The target is RlpA, an endolytic peptidoglycan transglycosylase from Legionella.

Target sequence: MRIAIKTMHCFVITGLLLSLTACMKTKHQAHEPASYKVRGKVYTPLRSAKGYKARGLATFYGKRFHHRKTSNGERYNMYSMTAAHPTLPFNTRLRVRNLKNGRTVVVRINDRGPFYSTRLIDLSYAAASRLGITSSSMVEIQALS

The parent sequence, an antibody Fv with a heavy and a light chain: VH: QVQLVQSGAEVKKPGSSVKVSCKASGGSISDIDVSWVRQAPGQGLEWMGWIVPRLDFTNYAQKFQGRVIITADESSNTAYMELNSLKSEDTAVYYCAKESVKLLSDDDDDDYEYSVIWGQGTMVTVSS VL: DIVLTQTPLSLPVSLGDQASISCRSSQSLLDDDGETWLHWYLQKPGQSPKLLIYKVSNRASGVPDRFSGSGSGTDFTLKISRVEAEDLGVYFCSQIGYLDTETFGAGTKLELK

Folding the sequences together gives this model.
Amino acid sequence: MRIAIKTMHCFVITGLLLSLTACMKTKHQAHEPASYKVRGKVYTPLRSAKGYKARGLATFYGKRFHHRKTSNGERYNMYSMTAAHPTLPFNTRLRVRNLKNGRTVVVRINDRGPFYSTRLIDLSYAAASRLGITSSSMVEIQALS
Amino acid sequence: QVQLVQSGAEVKKPGSSVKVSCKASGGSISDIDVSWVRQAPGQGLEWMGWIVPRLDFTNYAQKFQGRVIITADESSNTAYMELNSLKSEDTAVYYCAKESVKLLSDDDDDDYEYSVIWGQGTMVTVSS
Amino acid sequence: DIVLTQTPLSLPVSLGDQASISCRSSQSLLDDDGETWLHWYLQKPGQSPKLLIYKVSNRASGVPDRFSGSGSGTDFTLKISRVEAEDLGVYFCSQIGYLDTETFGAGTKLELK
Repeated sequence: MRIAIKTMHCFVITGLLLSLTACMKTKHQAHEPASYKVRGKVYTPLRSAKGYKARGLATFYGKRFHHRKTSNGERYNMYSMTAAHPTLPFNTRLRVRNLKNGRTVVVRINDRGPFYSTRLIDLSYAAASRLGITSSSMVEIQALS
Repeated sequence: QVQLVQSGAEVKKPGSSVKVSCKASGGSISDIDVSWVRQAPGQGLEWMGWIVPRLDFTNYAQKFQGRVIITADESSNTAYMELNSLKSEDTAVYYCAKESVKLLSDDDDDDYEYSVIWGQGTMVTVSS
Repeated sequence: DIVLTQTPLSLPVSLGDQASISCRSSQSLLDDDGETWLHWYLQKPGQSPKLLIYKVSNRASGVPDRFSGSGSGTDFTLKISRVEAEDLGVYFCSQIGYLDTETFGAGTKLELK
């Protein structure tokens, strides 16, 4: 079962602006969840993906999860270019480069994980297929603006 | 609902190859994943590999790496498993299968039915 | 590689008996998402396997409630509360793990004494 991320409560930030909609700072700010727990371990999502770059082990997660809700409330579609990361903001677009063969793809973060692991990122089947990843591989991920 | 119908029994000599077909009906082969599993007479089940036809993406059990080729052909709506360099110990019933998940609720990921659809099996006998 | 070890390999019963079949894994089957993809199948002579229990304890559609599954980690059990003639056959446990690989136990033959 995927770990459900509680919906962040939108709260109004009142400033010195004298507008009718100061309290409505855009109806609500549905944003990244607060810190969350997986079997006792706390994970804290990043505020921003700006400048994010990392290297680590990538794998892909199984077809048995197809159509299951992801942590951001979408349904996992193994044919879509998506990925799971424990702390990158949802909807972050990442360039993923397979360091073994030089192939690259762009994925969107729509899920949380991997957990309890040294793995950096779990890819959809579509992303893994395009990268030529049949088990695991070292990758470089880089957030796109 | 998808049904899987396999090709008929085959008798093969050692050193030859066999190619077993698994035809999908009630749906497109490109909308499912196909696994291959074999069973020697009186023995247990042994997973051989899978294909995601829409992605042309395969994974093989280490035991069969280099001898097995799993493919799919969208135009005939059929998956195939080819096993090369046959030996007498490859005598078995060969099955194709697919998982099926049917969500019962839009709001609860734990509210689903899980099933596995099996082909009827294809007996391959390898004898001199 | 994960190895599933079933005991017993043969289980003679009388109709109406309770039956219990063990499946032990060489390593924990708890995945990173807290799920355990351990299944039980029944195979009758000349037939394809039929799914009975998925994910340790969930009965597949149409499976009678006399079948129950339990366990966690490395140790799993299938129980039949009252064996009927239609329950005779070979029972397999299976697991789906890393990269959607699958392994099977060797089977337990449930047969009349």

Every structure and binding effect described here is computed from structure-based prediction, not measured.

The first candidate carries heavy D107F + heavy D109Y, both in CDR-H3 (residues are counted sequentially along each chain). According to the prediction, this variant binds the target far worse than the parent sequence. In the parent, heavy D109 forms a salt bridge with target R75 and hydrogen-bonds to the backbone of K69, while D107 only brushes those two residues. Y109 still lies against both, but F107 finds no lasting contact, and neighboring D106 loses its backbone hydrogen bond to R75. A likely reason is the loss of negative charge beside two basic residues, though the edits are not separated. The parent stays unchanged.

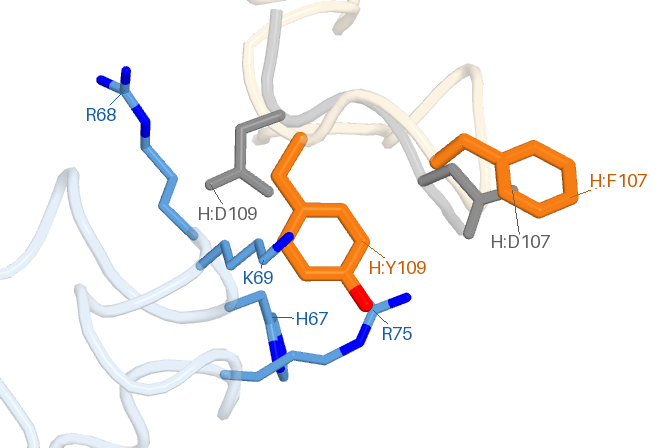
Close-up of heavy D109Y and heavy D107F near target H67, R68, K69 and R75, with the old side chains gray, the new ones orange and the target's residues blue. The close-ups each come from a single predicted structure, whose polar contacts are dashed; the text counts only contacts that most of the models share.

The next candidate is heavy F57K, in CDR-H2. If F57K is introduced into the binder, binding to the target is predicted to weaken. F57 sits among target F60, Y125, A128, S129 and T134; K57 keeps only Y125. The pose moves, and heavy L55 gives up its backbone hydrogen bond to S129. A charged lysine is probably a poor replacement for an aromatic ring in this largely uncharged setting. F57 is kept.

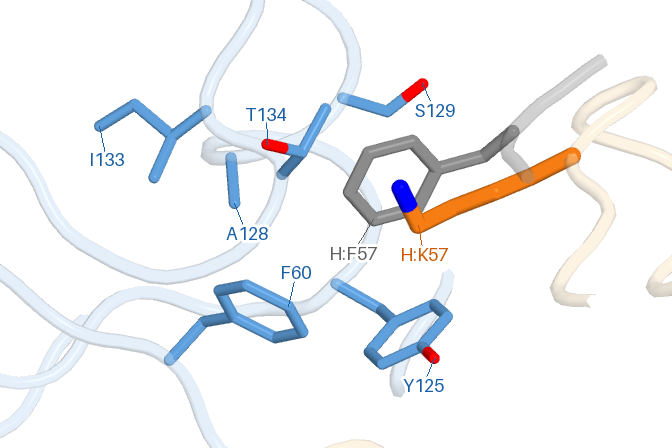
Close-up of heavy F57K near target F60, Y125, A128, S129, I133 and T134.

Three edits now arrive together: heavy L55F (CDR-H2) + heavy D106N (CDR-H3) + light D32V (CDR-L1). The combination likely disfavors complex formation, and strongly. In the parent, L55 rests against target Y79, Y125 and A126, D106 makes a backbone hydrogen bond to R75, and light D32 pairs with R119 in a salt bridge. The prediction gives no reliable placement for the variant, so its contacts can't explain the result or show which edit matters. None is carried forward.

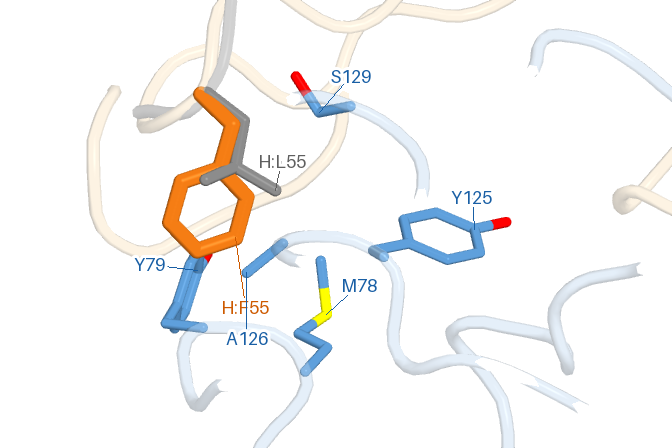
Close-up of heavy L55F, with the variant laid onto the earlier design's pose, near target M78, Y79, Y125, A126 and S129.

Heavy position 57 returns with F57I. According to the prediction, the F57I variant binds the target worse than the parent sequence. I57 still touches target Y125 and S129 but no longer reaches F60, A128 or T134, and L55 again loses its backbone hydrogen bond to S129. Isoleucine is nonpolar, like phenylalanine, but smaller and without a ring, which may be why it covers less of this surface. F57 remains.

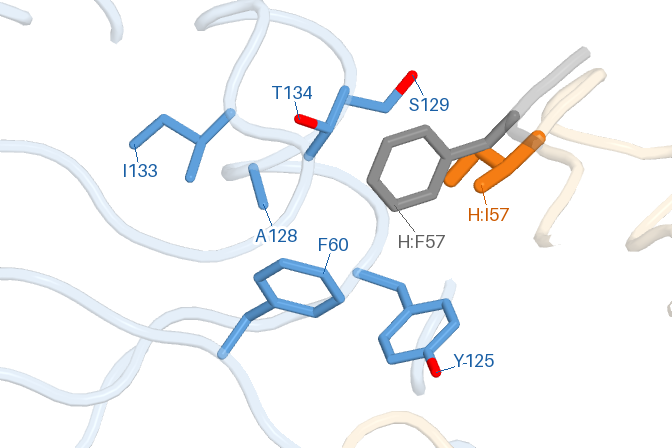
Close-up of heavy F57I near target F60, Y125, A128, S129, I133 and T134.

Heavy L55F also appears in a pair, L55F + light W37F, the second edit being in the light-chain framework. If both are introduced into the binder, binding to the target is predicted to stay about the same. F55 keeps target Y79 and A126 and touches S129, but loses Y125 and the backbone hydrogen bond to S129. Light F37 keeps R64 and adds F65. The pose shifts, with small gains and losses elsewhere that may roughly cancel. Neither edit is adopted.

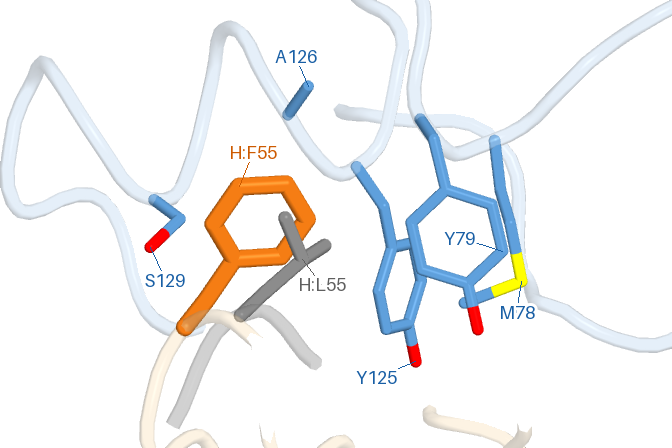
Close-up of heavy L55F near target M78, Y79, Y125, A126 and S129.

Light E35D, in CDR-L1, comes alone. The edit likely leaves complex formation unaffected. E35 forms a salt bridge with target R68, and so does D35. Both side chains are acidic, so the shorter one can plausibly do the same job. The parent keeps E35.

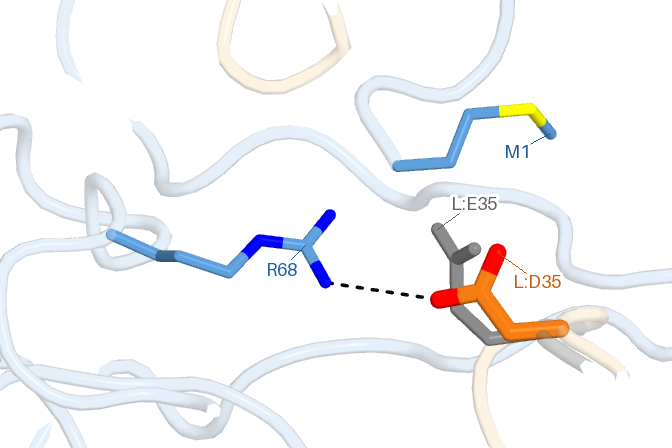
Close-up of light E35D near target M1 and R68.

Heavy V101L lies in CDR-H3. According to the prediction, the V101L variant binds the target better than the parent sequence. V101 has no lasting contact with the target, and L101 merely grazes R64. Leucine offers a slightly larger nonpolar surface, but so faint a contact doesn't really account for the gain. L101 joins the parent sequence.

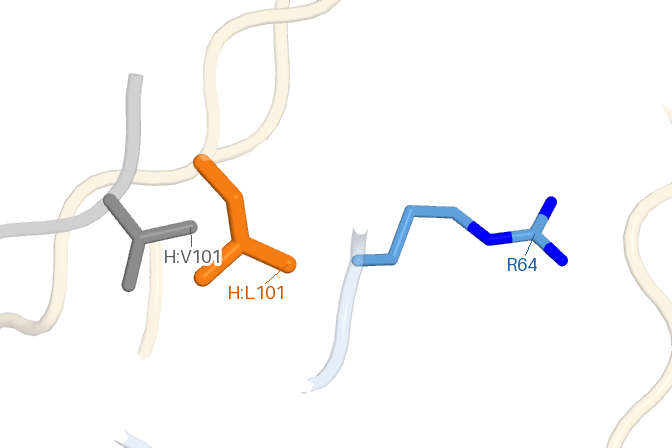
Close-up of heavy V101L near target R64.

Heavy Y112P (CDR-H3) + light E35L (CDR-L1) follow. If both are introduced into the binder, binding to the target is predicted to stay about the same. In the current parent, neither original side chain holds a steady contact. P112 settles against target H67 and R68, and L35 skims F65 and R68. Against that, heavy D109 loses its hydrogen bond to the backbone of K69, which may offset the new contacts. Both edits are dropped.

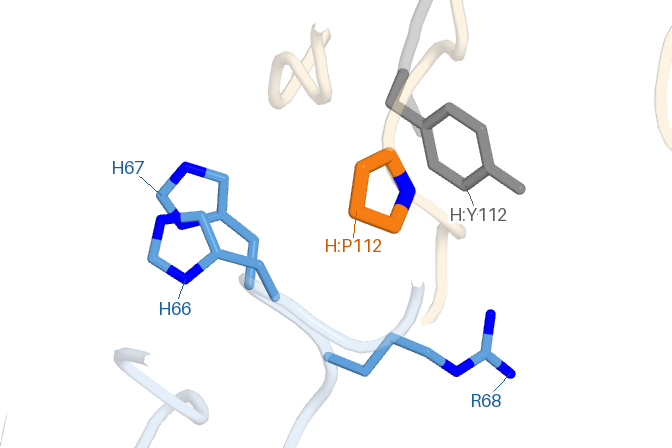
Close-up of heavy Y112P, with the old binder laid onto the new pose, near target H66, H67 and R68.

Light L99F sits in CDR-L3. The edit likely favors complex formation. L99 touches target F60 and S135; F99 covers those and also T59, T134 and S136. Light Y98 gives up its contact with T59, while heavy N59 gains one with T134. The larger aromatic side chain probably helps by covering more of the target. F99 joins the parent sequence.

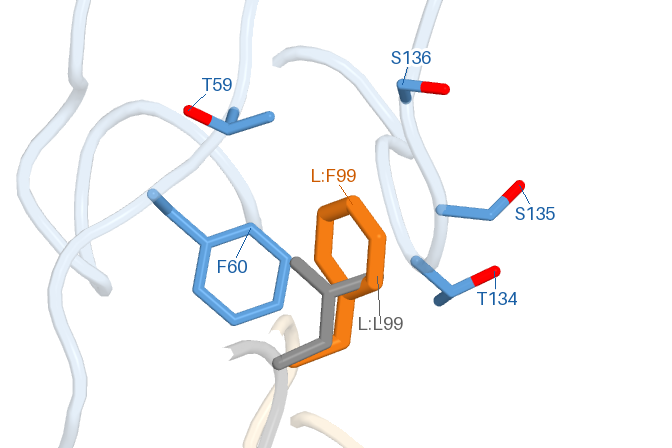
Close-up of light L99F near target T59, F60, T134, S135 and S136.

Heavy D33H (CDR-H1) + heavy Y112T (CDR-H3) are tried together. According to the prediction, this variant binds the target better than the parent sequence. D33 has a salt bridge with target K63. H33 gives that up but stays against K63 and adds both packing and a hydrogen bond with Y125. Position 112 only brushes the target before and after. The pose also shifts, so although an aromatic, polar histidine plausibly suits Y125, the gain belongs to the pair. Both edits are carried forward.

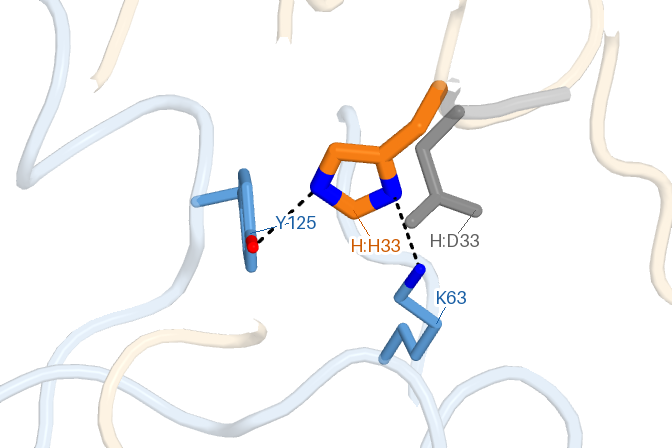
Close-up of heavy D33H near target K63 and Y125.

Light G97P changes CDR-L3. If G97P is introduced into the binder, binding to the target is predicted to weaken greatly. Either residue just skims target R64, so the local contact explains nothing. Elsewhere, heavy D31 loses a backbone hydrogen bond to Y79 and heavy L101 loses H66. Proline is far more rigid than glycine, which may disturb the loop, but that is only an inference. G97 stays.

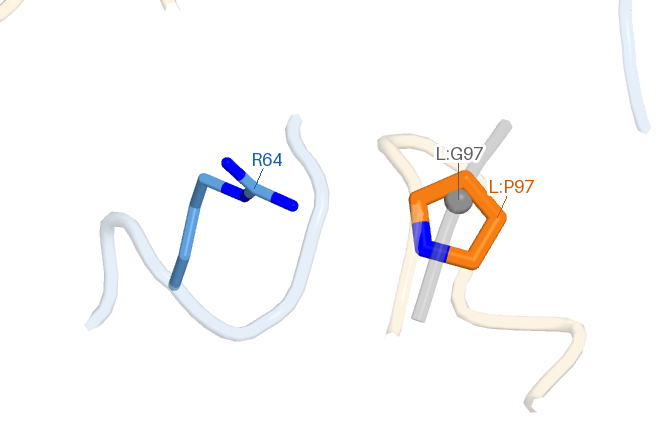
Close-up of light G97P near target R64.

Heavy L101N (CDR-H3) + light D32Y (CDR-L1) come next. The pair likely disfavors complex formation, again by a large margin. In the current parent, L101 lies against target H66 and makes a backbone hydrogen bond to H67; N101 holds neither. Light Y32 grazes R39, as D32 does, and also F65. The pose shifts, and contacts from heavy D31, I32 and L55 disappear. Swapping a nonpolar side chain for a polar one may contribute, but the edits are not isolated. Neither is kept.

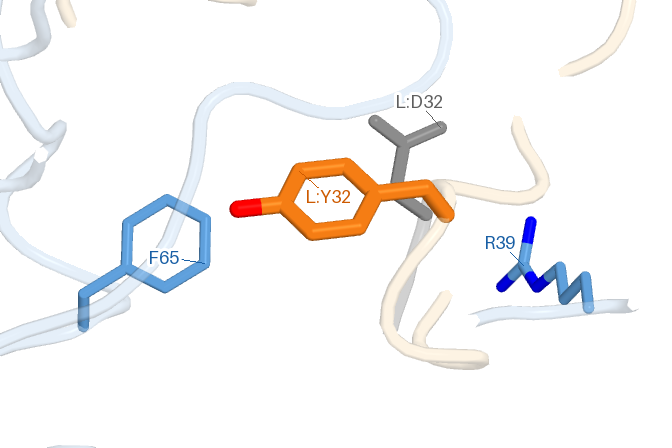
Close-up of light D32Y near target R39 and F65.

A triple follows: heavy I32F (CDR-H1) + light E35D (CDR-L1) + light I96V (CDR-L3). According to the prediction, this variant binds the target better than the parent sequence. I32 touches target K63 and M78; F32 adds H66 and a backbone hydrogen bond to Y79. D35 keeps the salt bridge with R68 and gains a backbone hydrogen bond to R64, while V96 preserves the contacts of I96. The broader reach of phenylalanine is a plausible contributor, though no single edit can be credited. All three enter the parent sequence.

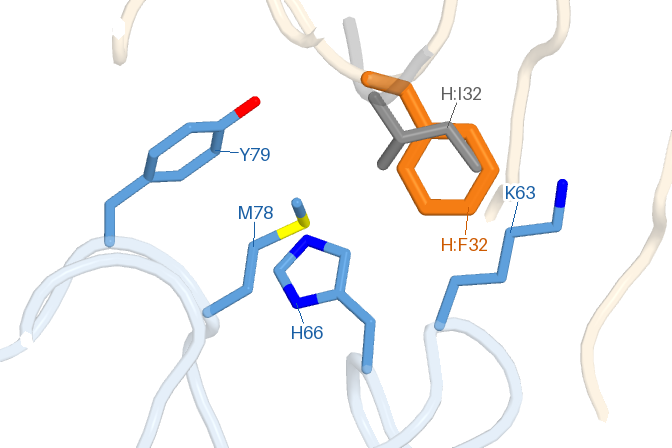
Close-up of heavy I32F near target K63, H66, M78 and Y79.

Heavy R54K, in CDR-H2, stands alone. If R54K is introduced into the binder, binding to the target is predicted to stay about the same. Arginine and lysine both rest against target Y79, and both are long and positively charged, which fits the lack of change. R54 is retained.

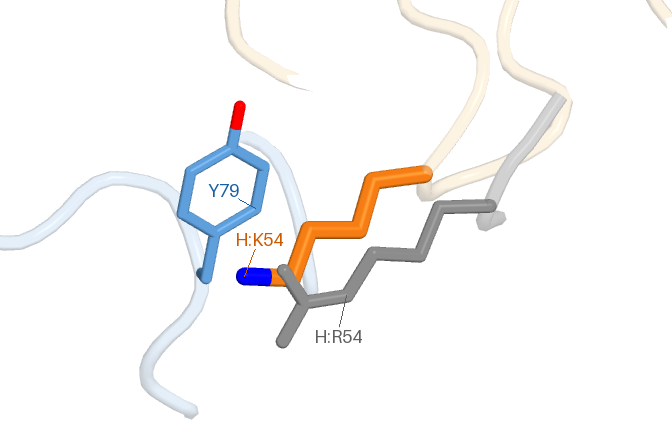
Close-up of heavy R54K near target Y79.

Heavy R54K recurs with light D35E (CDR-L1) + light F99Y (CDR-L3). The combination likely leaves complex formation unaffected. K54 keeps Y79, E35 keeps the salt bridge with R68 and the backbone hydrogen bond to R64, and Y99 keeps F60 and S135. Each replacement resembles the residue it replaces, in charge or in aromatic character. None is adopted.

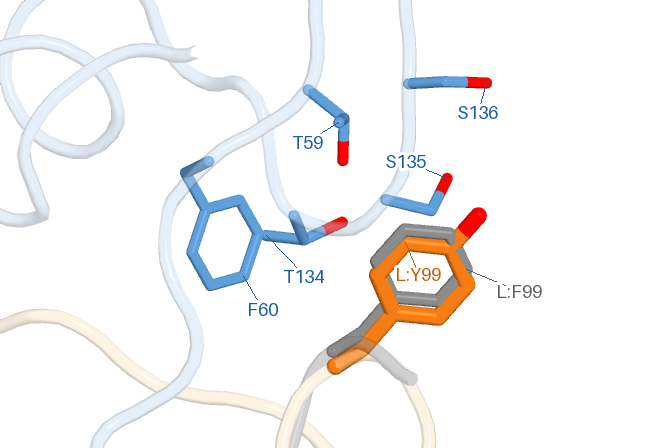
Close-up of light F99Y near target T59, F60, T134, S135 and S136.

The best design overall is therefore the parent sequence carrying heavy I32F, D33H, V101L and Y112T with light E35D, I96V and L99F. It is predicted to bind far better than the starting design.

Final sequence: VH: QVQLVQSGAEVKKPGSSVKVSCKASGGSISDFHVSWVRQAPGQGLEWMGWIVPRLDFTNYAQKFQGRVIITADESSNTAYMELNSLKSEDTAVYYCAKESLKLLSDDDDDDTEYSVIWGQGTMVTVSS VL: DIVLTQTPLSLPVSLGDQASISCRSSQSLLDDDGDTWLHWYLQKPGQSPKLLIYKVSNRASGVPDRFSGSGSGTDFTLKISRVEAEDLGVYFCSQVGYFDTETFGAGTKLELK

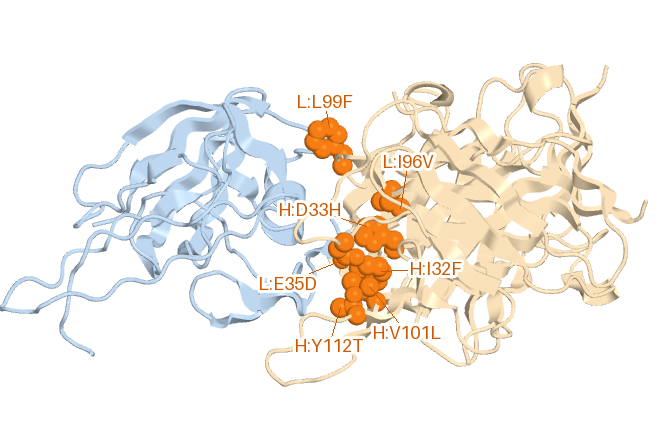
The whole final complex, with the target pale blue, the binder pale orange and the side chains that differ from the start shown as orange spheres.

The predictions favor a binder that matches two kinds of surface on this target. Around F60, Y125 and T134, they favor nonpolar and aromatic side chains. Heavy 57 should stay phenylalanine, since both lysine and isoleucine are predicted to weaken binding. Light 99 does better with phenylalanine than leucine, and tyrosine appears tolerated, though it was tested only alongside other edits. Heavy L55 is best left alone: phenylalanine there brings no gain in one combination and sits within a much weaker one in another.

Around R64, R68, K69 and R75, the target is basic, and acidic side chains suit it. Light 35 works as aspartate or glutamate, both of which pair with R68. In CDR-H3, the run of aspartates facing K69 and R75 is worth preserving, because replacing two of them together is predicted to be very costly.

Near K63, H66, M78 and Y79, phenylalanine at heavy 32 and histidine at heavy 33 look favorable, but each arrived with other edits. Leucine at heavy 101 is favored over valine; asparagine there belongs to a much weaker pair. Heavy 54 accepts either arginine or lysine. Proline at light 97 is best avoided, even though the contacts don't show why.